The target was a DUF4160 domain-containing protein from the Bacteroidota/Chlorobiota group.

Target sequence: MPTVFEILGYRFFFYSNESNEPIHVHVEKGDAEAKIWMNPILEQYAYGFKSRERKEIIKLAKENSDKIIKSWNEHFKK

Starting nanobody, numbered sequentially along the chain: EVQLVESGGGLVQPGGSLRLSCAASGVTSDDNVMGWFRQAPGKGREFVATHSIRYGVGRTNYADSVKGRFTISRDNAGNSVYLQMNSLRAEDTAVYYCLFREFALSPTEFGYLYWGQGTQVTVSS

Predicted starting complex, target first:
């Protein structure tokens, strides 16, 4: 589960077995998790996060989208 | 390698009950998340419920649409998860998928998200 970055306690990472899916990132904090599509940036699902945290995650994904996309391509050769 | 086998789906009338089971094999971590997602025809996969174990402490999360009707639980060994579905409605009709994931132990360690094959739940009069 390679970490792309960590900010404000949110860990943005990829699972190793999702390379055939559209570009996305997972986010965890404690036992909470979300899956965020990157093109367009859109929540697929989230559990354990509050509404404020879900909005914050989308904002952070947008602000760091170039880094996330670059890391995805480097990790999955896409 | 973790493998997930779901069971317990079927046809039921509105207001009825079903209990789904998911057995995990190949589990090597005591700390993990197991849960249920569902997918109705023509829709995306939707969160239903999770049961997490971390540092020996269990926690549950439910989608708002199922709170009070569905209950997630685990067996004592923690390798099987169950979804008790009560007061079923037509909108609960979907393929229900078991999920298994582990918490990160290392930022560089490869990890996997596992899904079962799905079990059909149909709520129809």
């Amino acid at each position: 589960m390679p970490t792309v970055f960590e900010i404000l306690g949110y860990r943005f990472f990829f699972y190793s077995n999702e390379s055939n899916e559209p570009i996305h990132v997972h986010v965890e904090k404690g036992d909470a998790e979300a899956k965020i599509w990157m093109n367009p940036i859109l929540e697929q699902y989230a559990y354990g996060f509050k509404s404020r945290e879900r909005k914050e995650i989308i904002k952070l994904a947008k602000e760091n989208s170039d880094k996330i996309i670059k890391s995805w391509n480097e990790h999955f050769k896409k | 390698e973790v493998q997930l086998v779901e069971s317990g789906g079927g046809l039921v009338q509105p207001g009825g009950s079903l209990r789904l089971s998911c057995a995990a094999s190949g589990v090597t971590s005591d700390d993990n998340v197991m849960g249920w997602f569902r997918q109705a025809p023509g829709k995306g996969r939707e969160f239903v419920a999770t049961h997490s174990i971390r540092y020996g402490v269990g926690r549950t999360n439910y989608a708002d649409s199922v709170k009070g009707r569905f209950t997630i639980s685990r067996d004592n060994a923690g390798n099987s998860v169950y979804l008790q579905m009560n007061s079923l409605r037509a909108e609960d009709t979907a393929v229900y998928y078991c999920l298994f994931r582990e918490f990160a132990l290392s930022p560089t360690e490869f990890g996997y998200l596992y899904w079962g094959q799905g079990t059909q739940v149909t709520v129809s009069s």

All structures and outcomes here are computational predictions, and none has been confirmed by experiment.

The first trial, Phe103Tyr + Leu113Phe, underperformed the starting design in silico. In the binder's CDR3 loop, Phe103 had rested against target Asp31, while Leu113 had touched target Tyr15 and hydrogen-bonded through its backbone to Asn17. The variant could not be placed reliably. Either larger side chain may have crowded the interface, and the starting design remained the parent sequence.

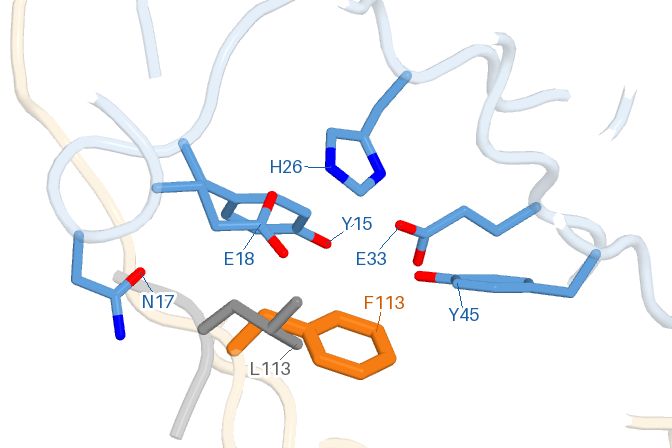
Leu113Phe near target Tyr15, Asn17 and Glu18, with the old side chain in gray, the new one in orange and target residues in blue. Throughout, dashed lines are the polar contacts of just the one model drawn; the text counts only contacts that most of the models share.

Glu109Ser + Leu113Ile, also in CDR3, was favored by the calculation and became the parent sequence. Ser109 kept the backbone hydrogen bond to target Met1. Ile113 preserved leucine's contacts and also reached target Glu18, so its branched shape may have fitted better, though neither edit was tested alone. Elsewhere, binder Arg59 met target Asp31 and binder Ala104 met Met1, while framework Arg45 lost its bond to target Gln44.

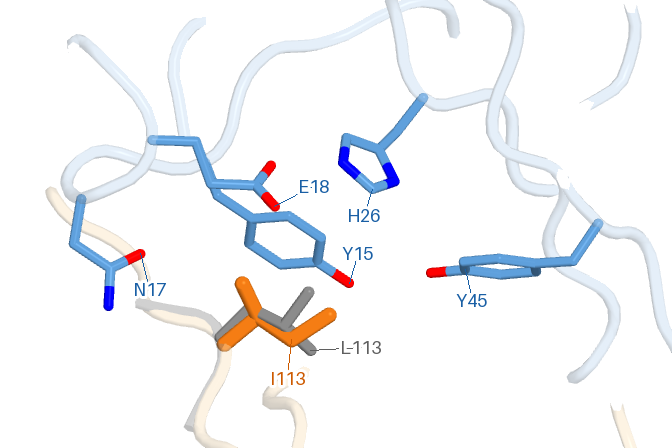
Leu113Ile beside target Tyr15, Asn17 and Glu18.

Pro107Arg made no appreciable difference and was not kept. This CDR3 position retained its backbone pairing with target Thr3 and added a salt bridge to Glu6. Exposed charge pairs often gain little over contact with water, which may have been the case here.

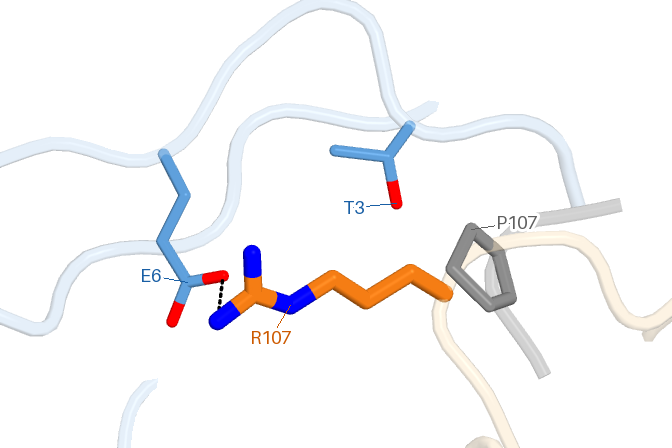
Pro107Arg with target Thr3 and Glu6.

Next door, Thr108Asp came out level with the parent sequence and was set aside. Neither side chain engaged the target consistently, and binder Phe110 lost its contact with target Ser16 at no evident cost.

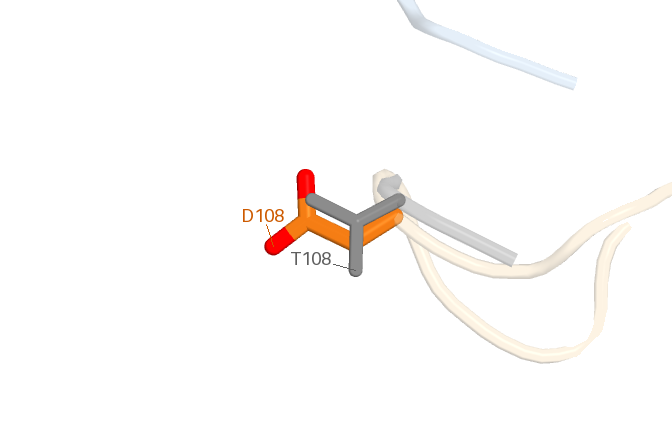
Thr108Asp, with no target residue near enough to be drawn.

The calculation strongly disfavored Ser52Lys, in CDR2. Serine had sat against target Asp31 and hydrogen-bonded to it, whereas the lysine variant had no dependable binding mode. Lysine complements aspartate in charge, but was probably too long for a spot that suited a small hydroxyl.

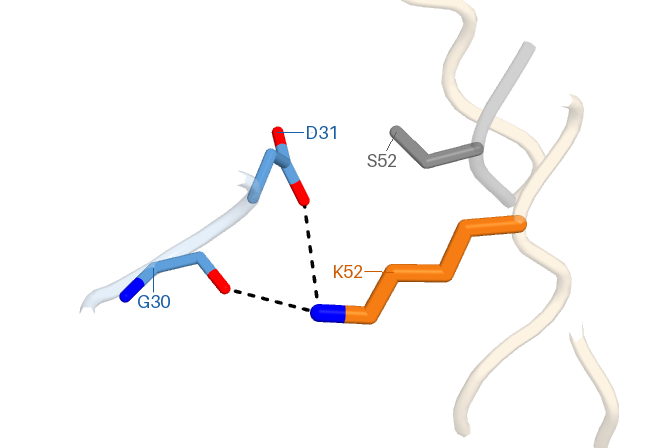
Ser52Lys near target Gly30 and Asp31.

Gly111Phe outperformed the parent sequence by a wide margin in silico and replaced it. Glycine had offered only backbone hydrogen bonds to target Ser16. Phenylalanine kept these and laid its ring against target Tyr15, plausibly burying more of that aromatic surface. The rest of CDR3 adjusted too: binder Glu102 gained a backbone bond to Tyr15, Phe103 reached target Glu28, and Ala104 traded target Met1 for Phe13. The backbone pairings of binder positions 107 and 109 with the target's N-terminus disappeared.

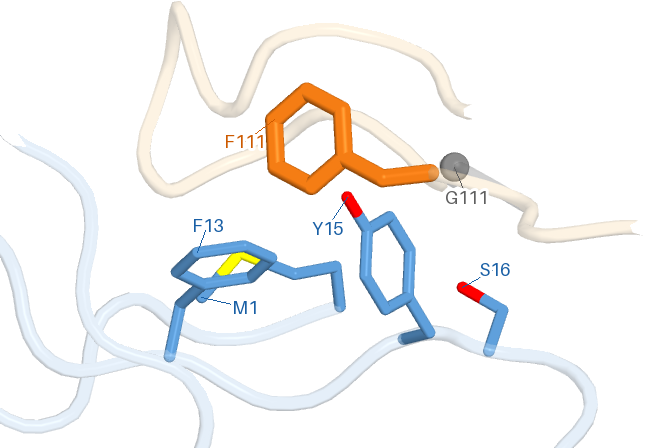
Gly111Phe among target Met1, Phe13, Tyr15 and Ser16.

Leu105Pro + Phe111Gly was disfavored by the calculation. Binder Leu105 had only grazed target Arg11, and proline made no lasting contact. Glycine kept the bonds to target Ser16 but gave up the ring contact with Tyr15, and binder Phe103 slipped off target Glu28. Given the previous trial, the missing ring was the likelier cause.

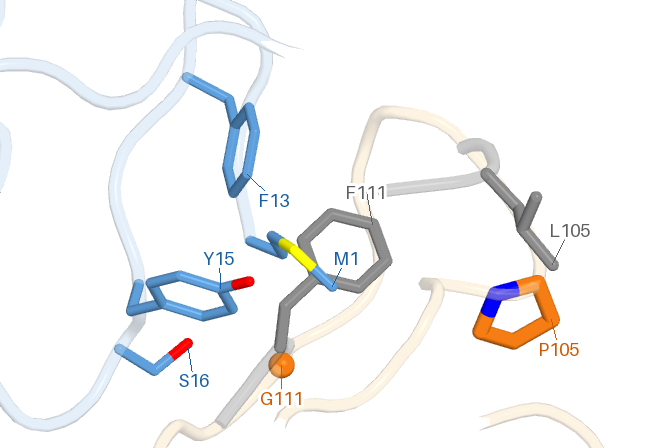
Phe111Gly + Leu105Pro, with target Met1, Phe13, Tyr15 and Ser16.

Pro107Arg, retried with Phe111 in place, again left the prediction essentially unchanged and was dropped. Proline had leaned on target Thr3, while arginine found no consistent partner, suggesting that this contact mattered little.

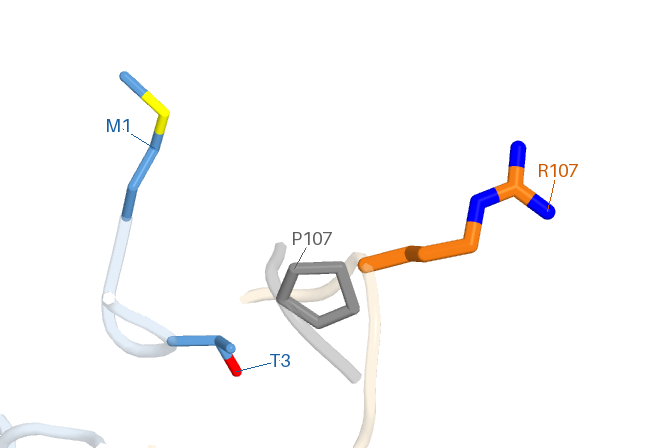
Pro107Arg near target Met1 and Thr3.

Asp31Asn + Pro107Arg outperformed the parent sequence in silico, and both edits were carried forward. Arg107 now touched target Thr3 and formed a salt bridge with Glu6, although it also lay near the positive Arg11. Binder Phe110 gained contact with target His75, and Phe111 shed a backbone bond to Ser16. Since arginine alone had been neutral, the gain appeared to need Asp31Asn, alone or in combination. Yet this CDR1 position made no regular target contact before or after, so the contacts did not explain its role. Removing a negative charge may have helped against an acidic target patch.

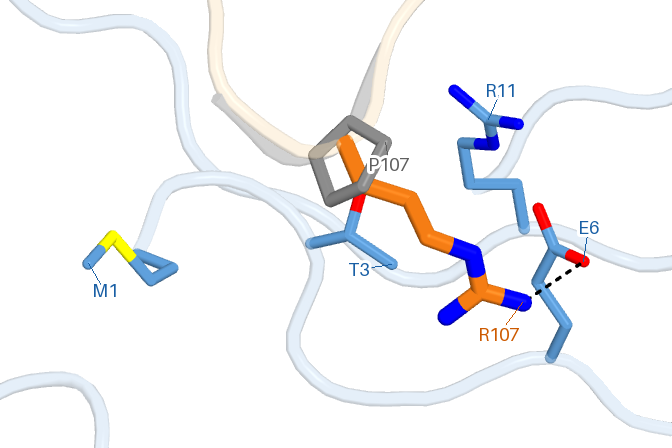
Pro107Arg with target Met1, Thr3, Glu6 and Arg11.

Ala104Val underperformed in silico. Alanine had nestled against target Phe13, with its backbone hydrogen-bonded to Arg11 and Glu28. Valine touched all of them but lost the bond to Arg11. Binder Phe110 also left target His75, while Phe111 regained its bond to Ser16. The extra bulk may have kept the loop from sitting as closely.

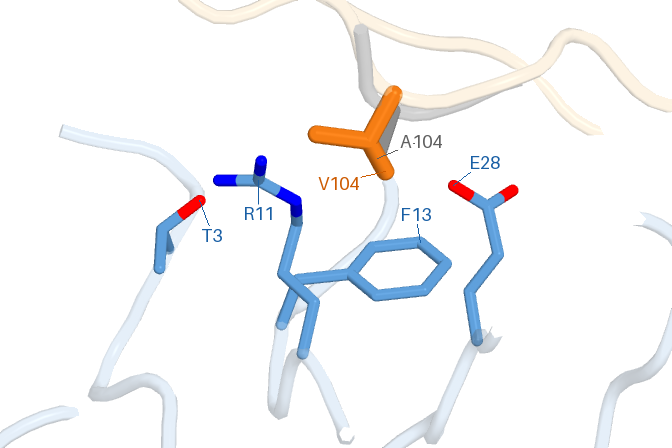
Ala104Val among target Thr3, Arg11, Phe13 and Glu28.

Ala104Pro + Ile113Leu was heavily disfavored by the calculation. Proline, which has no backbone NH to donate, lost alanine's hydrogen bonds and its Phe13 contact, touching only target Glu28. Leucine no longer reached target Glu18. Although binder Phe111 picked up Phe13, Arg101 lost its bonds to target Asp31 and Tyr47, and Glu102 its bond to Tyr15. Either edit could have unsettled the loop.

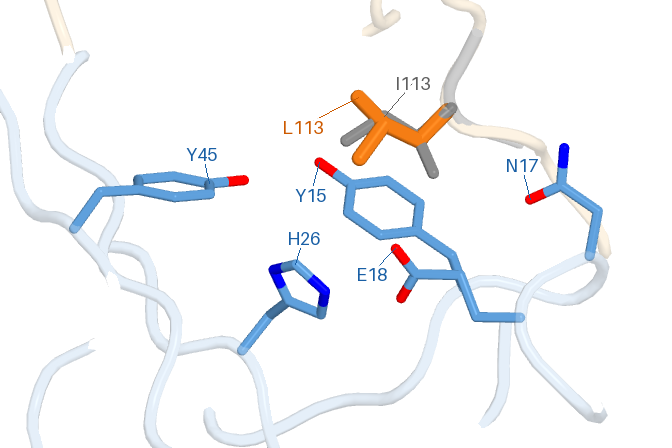
Ile113Leu beside target Tyr15, Asn17 and Glu18.

Phe111Gly + Ile113Leu, restoring both starting residues, also underperformed badly in silico. The backbone links to target Ser16 and Asn17 survived, but the ring contact with Tyr15 and the contact with Glu18 vanished. Binder Arg101 and Glu102 lost their bonds to target Asp31 and Tyr15, respectively, and framework Phe37 left target Tyr47. A restored bond from binder Ser109 to target Met1 evidently did not compensate.

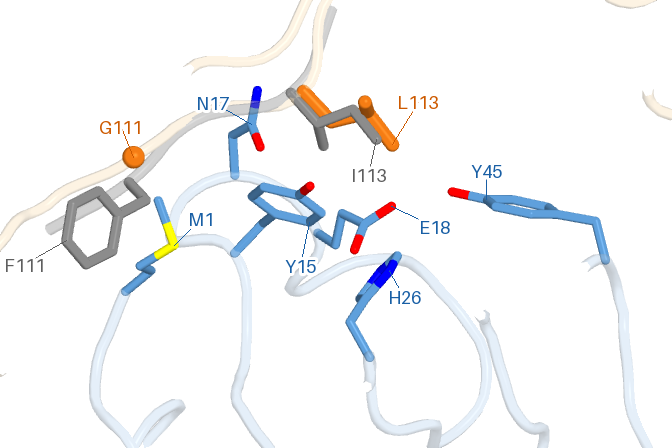
Ile113Leu + Phe111Gly, with target Met1, Tyr15, Asn17 and Glu18.

The calculation came down hard against Arg101His + Phe103Tyr. In CDR3, Arg101 had formed salt bridges with target Glu28 and Glu33 and hydrogen bonds to Tyr15, Tyr47 and the Asp31 backbone. Phe103 had lain against target Glu28 and Asp31. No trustworthy complex emerged for the variant. Histidine, shorter and mostly uncharged, probably could not sustain that network, though Phe103Tyr had also appeared in an earlier setback.

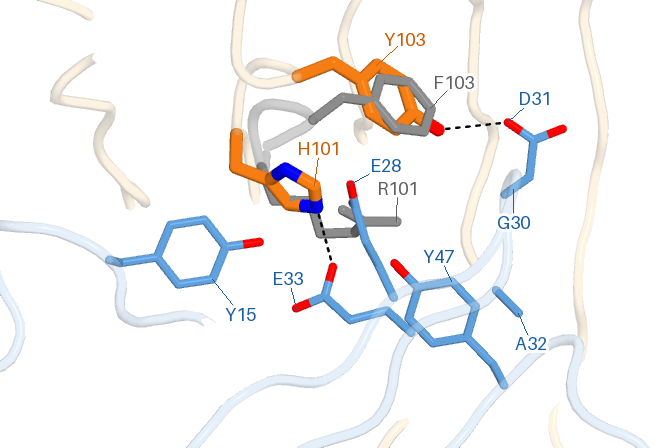
Arg101His + Phe103Tyr near target Tyr15, Glu28, Asp31, Glu33 and Tyr47.

Tyr112Pro + Ile113Leu fell far below the parent sequence in silico. Binder Tyr112 had covered target Ser16 and Asn17, and Ile113 had touched Tyr15 and Glu18, but the variant's position on the target was uncertain. Proline may have distorted this closely paired stretch of backbone, and leucine may have added to the loss.

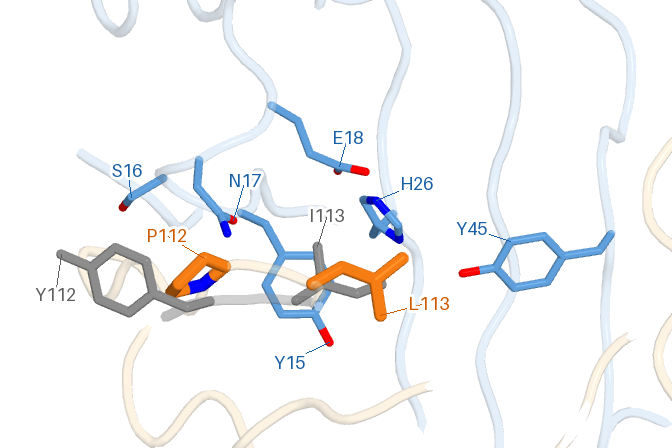
Ile113Leu + Tyr112Pro, laid onto the earlier design's pose, with target Tyr15, Ser16, Asn17 and Glu18.

Arg101Leu + Ile113Val was strongly disfavored as well, and gave no convincing complex. Leucine cannot supply arginine's salt bridges or side-chain hydrogen bonds, and valine has less reach than isoleucine toward target Tyr15 and Glu18. Losing the arginine seemed the larger change, but the effects were not separated.

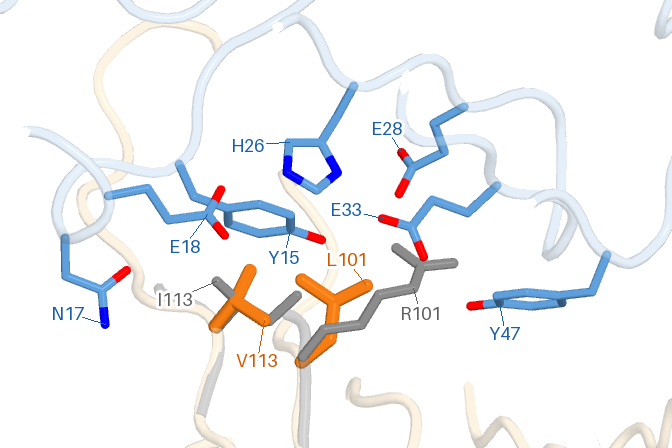
Arg101Leu + Ile113Val, laid onto the earlier design's pose, with target Tyr15, Glu18, Glu28, Glu33 and Tyr47.

Ile113Arg underperformed sharply in silico. Arginine kept the contacts with target Tyr15 and Asn17, and added a salt bridge to Glu18 and a hydrogen bond to Tyr45. However, it brought positive charge near target Lys35, and binder Arg101, Glu102 and Phe103 lost links to target Asp31, Tyr15 and Glu28, respectively. Repulsion and a disturbed loop apparently outweighed the new polar bonds.

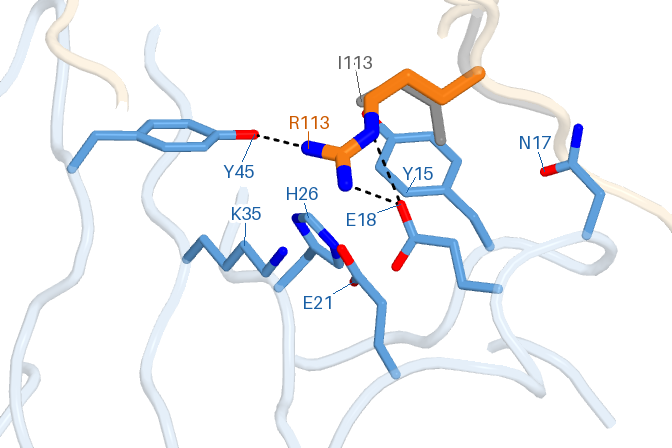
Ile113Arg among target Tyr15, Asn17, Glu18, Lys35 and Tyr45.

Ala104Glu was disfavored by the calculation. Glutamate formed a salt bridge with target Arg11 but gave up alanine's backbone bonds and its contact with Phe13. Binder residues 101 to 103 lost the same links as in the previous trial, though Phe111 recovered a bond to target Ser16. As with valine and proline, a larger residue seemed to fit poorly here.

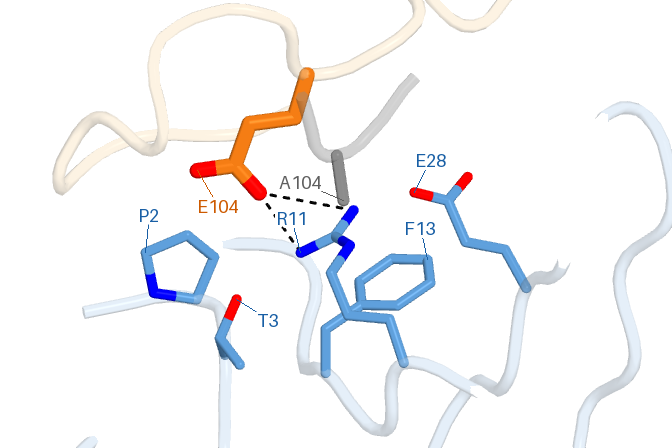
Ala104Glu near target Thr3, Arg11, Phe13 and Glu28.

The best design carried Asp31Asn + Pro107Arg + Glu109Ser + Gly111Phe + Leu113Ile. It far outperformed the starting nanobody in silico, with a confidently predicted interface.

Final sequence: EVQLVESGGGLVQPGGSLRLSCAASGVTSDNNVMGWFRQAPGKGREFVATHSIRYGVGRTNYADSVKGRFTISRDNAGNSVYLQMNSLRAEDTAVYYCLFREFALSRTSFFYIYWGQGTQVTVSS

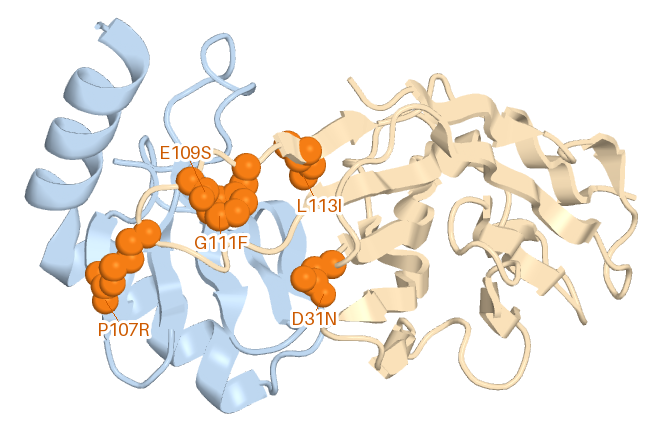
The final complex, with the target in pale blue, the binder in pale orange and side chains that differ from the start as orange spheres.

Against this target, the predictions favored a CDR3 that gathered around target Tyr15 and bonded through its backbone to Ser16 and Asn17. The clearest gain came from an aromatic ring at binder position 111, with a compact hydrophobic isoleucine at 113 preferred alongside it. Binder Arg101 supplied a long, positive side chain for target Glu28 and Glu33, flanked by Phe103, although these residues were only changed together with other edits. Small residues suited binder positions 52 and 104: serine for target Asp31, and alanine for the approach to Arg11, Phe13 and Glu28. Binder Phe110 and Tyr112 covered target Ser16, and framework Phe37 and Phe47 met target Tyr47. Binder Arg107 was favored only in company with Asn31.

The predictions argued against extra bulk at binder positions 52 and 104, glycine at 111, arginine at 113, and variants that replaced Arg101 or put proline at 104 or 112. A new salt bridge was no guarantee of a better predicted design, especially when it came at the cost of the loop's existing contacts.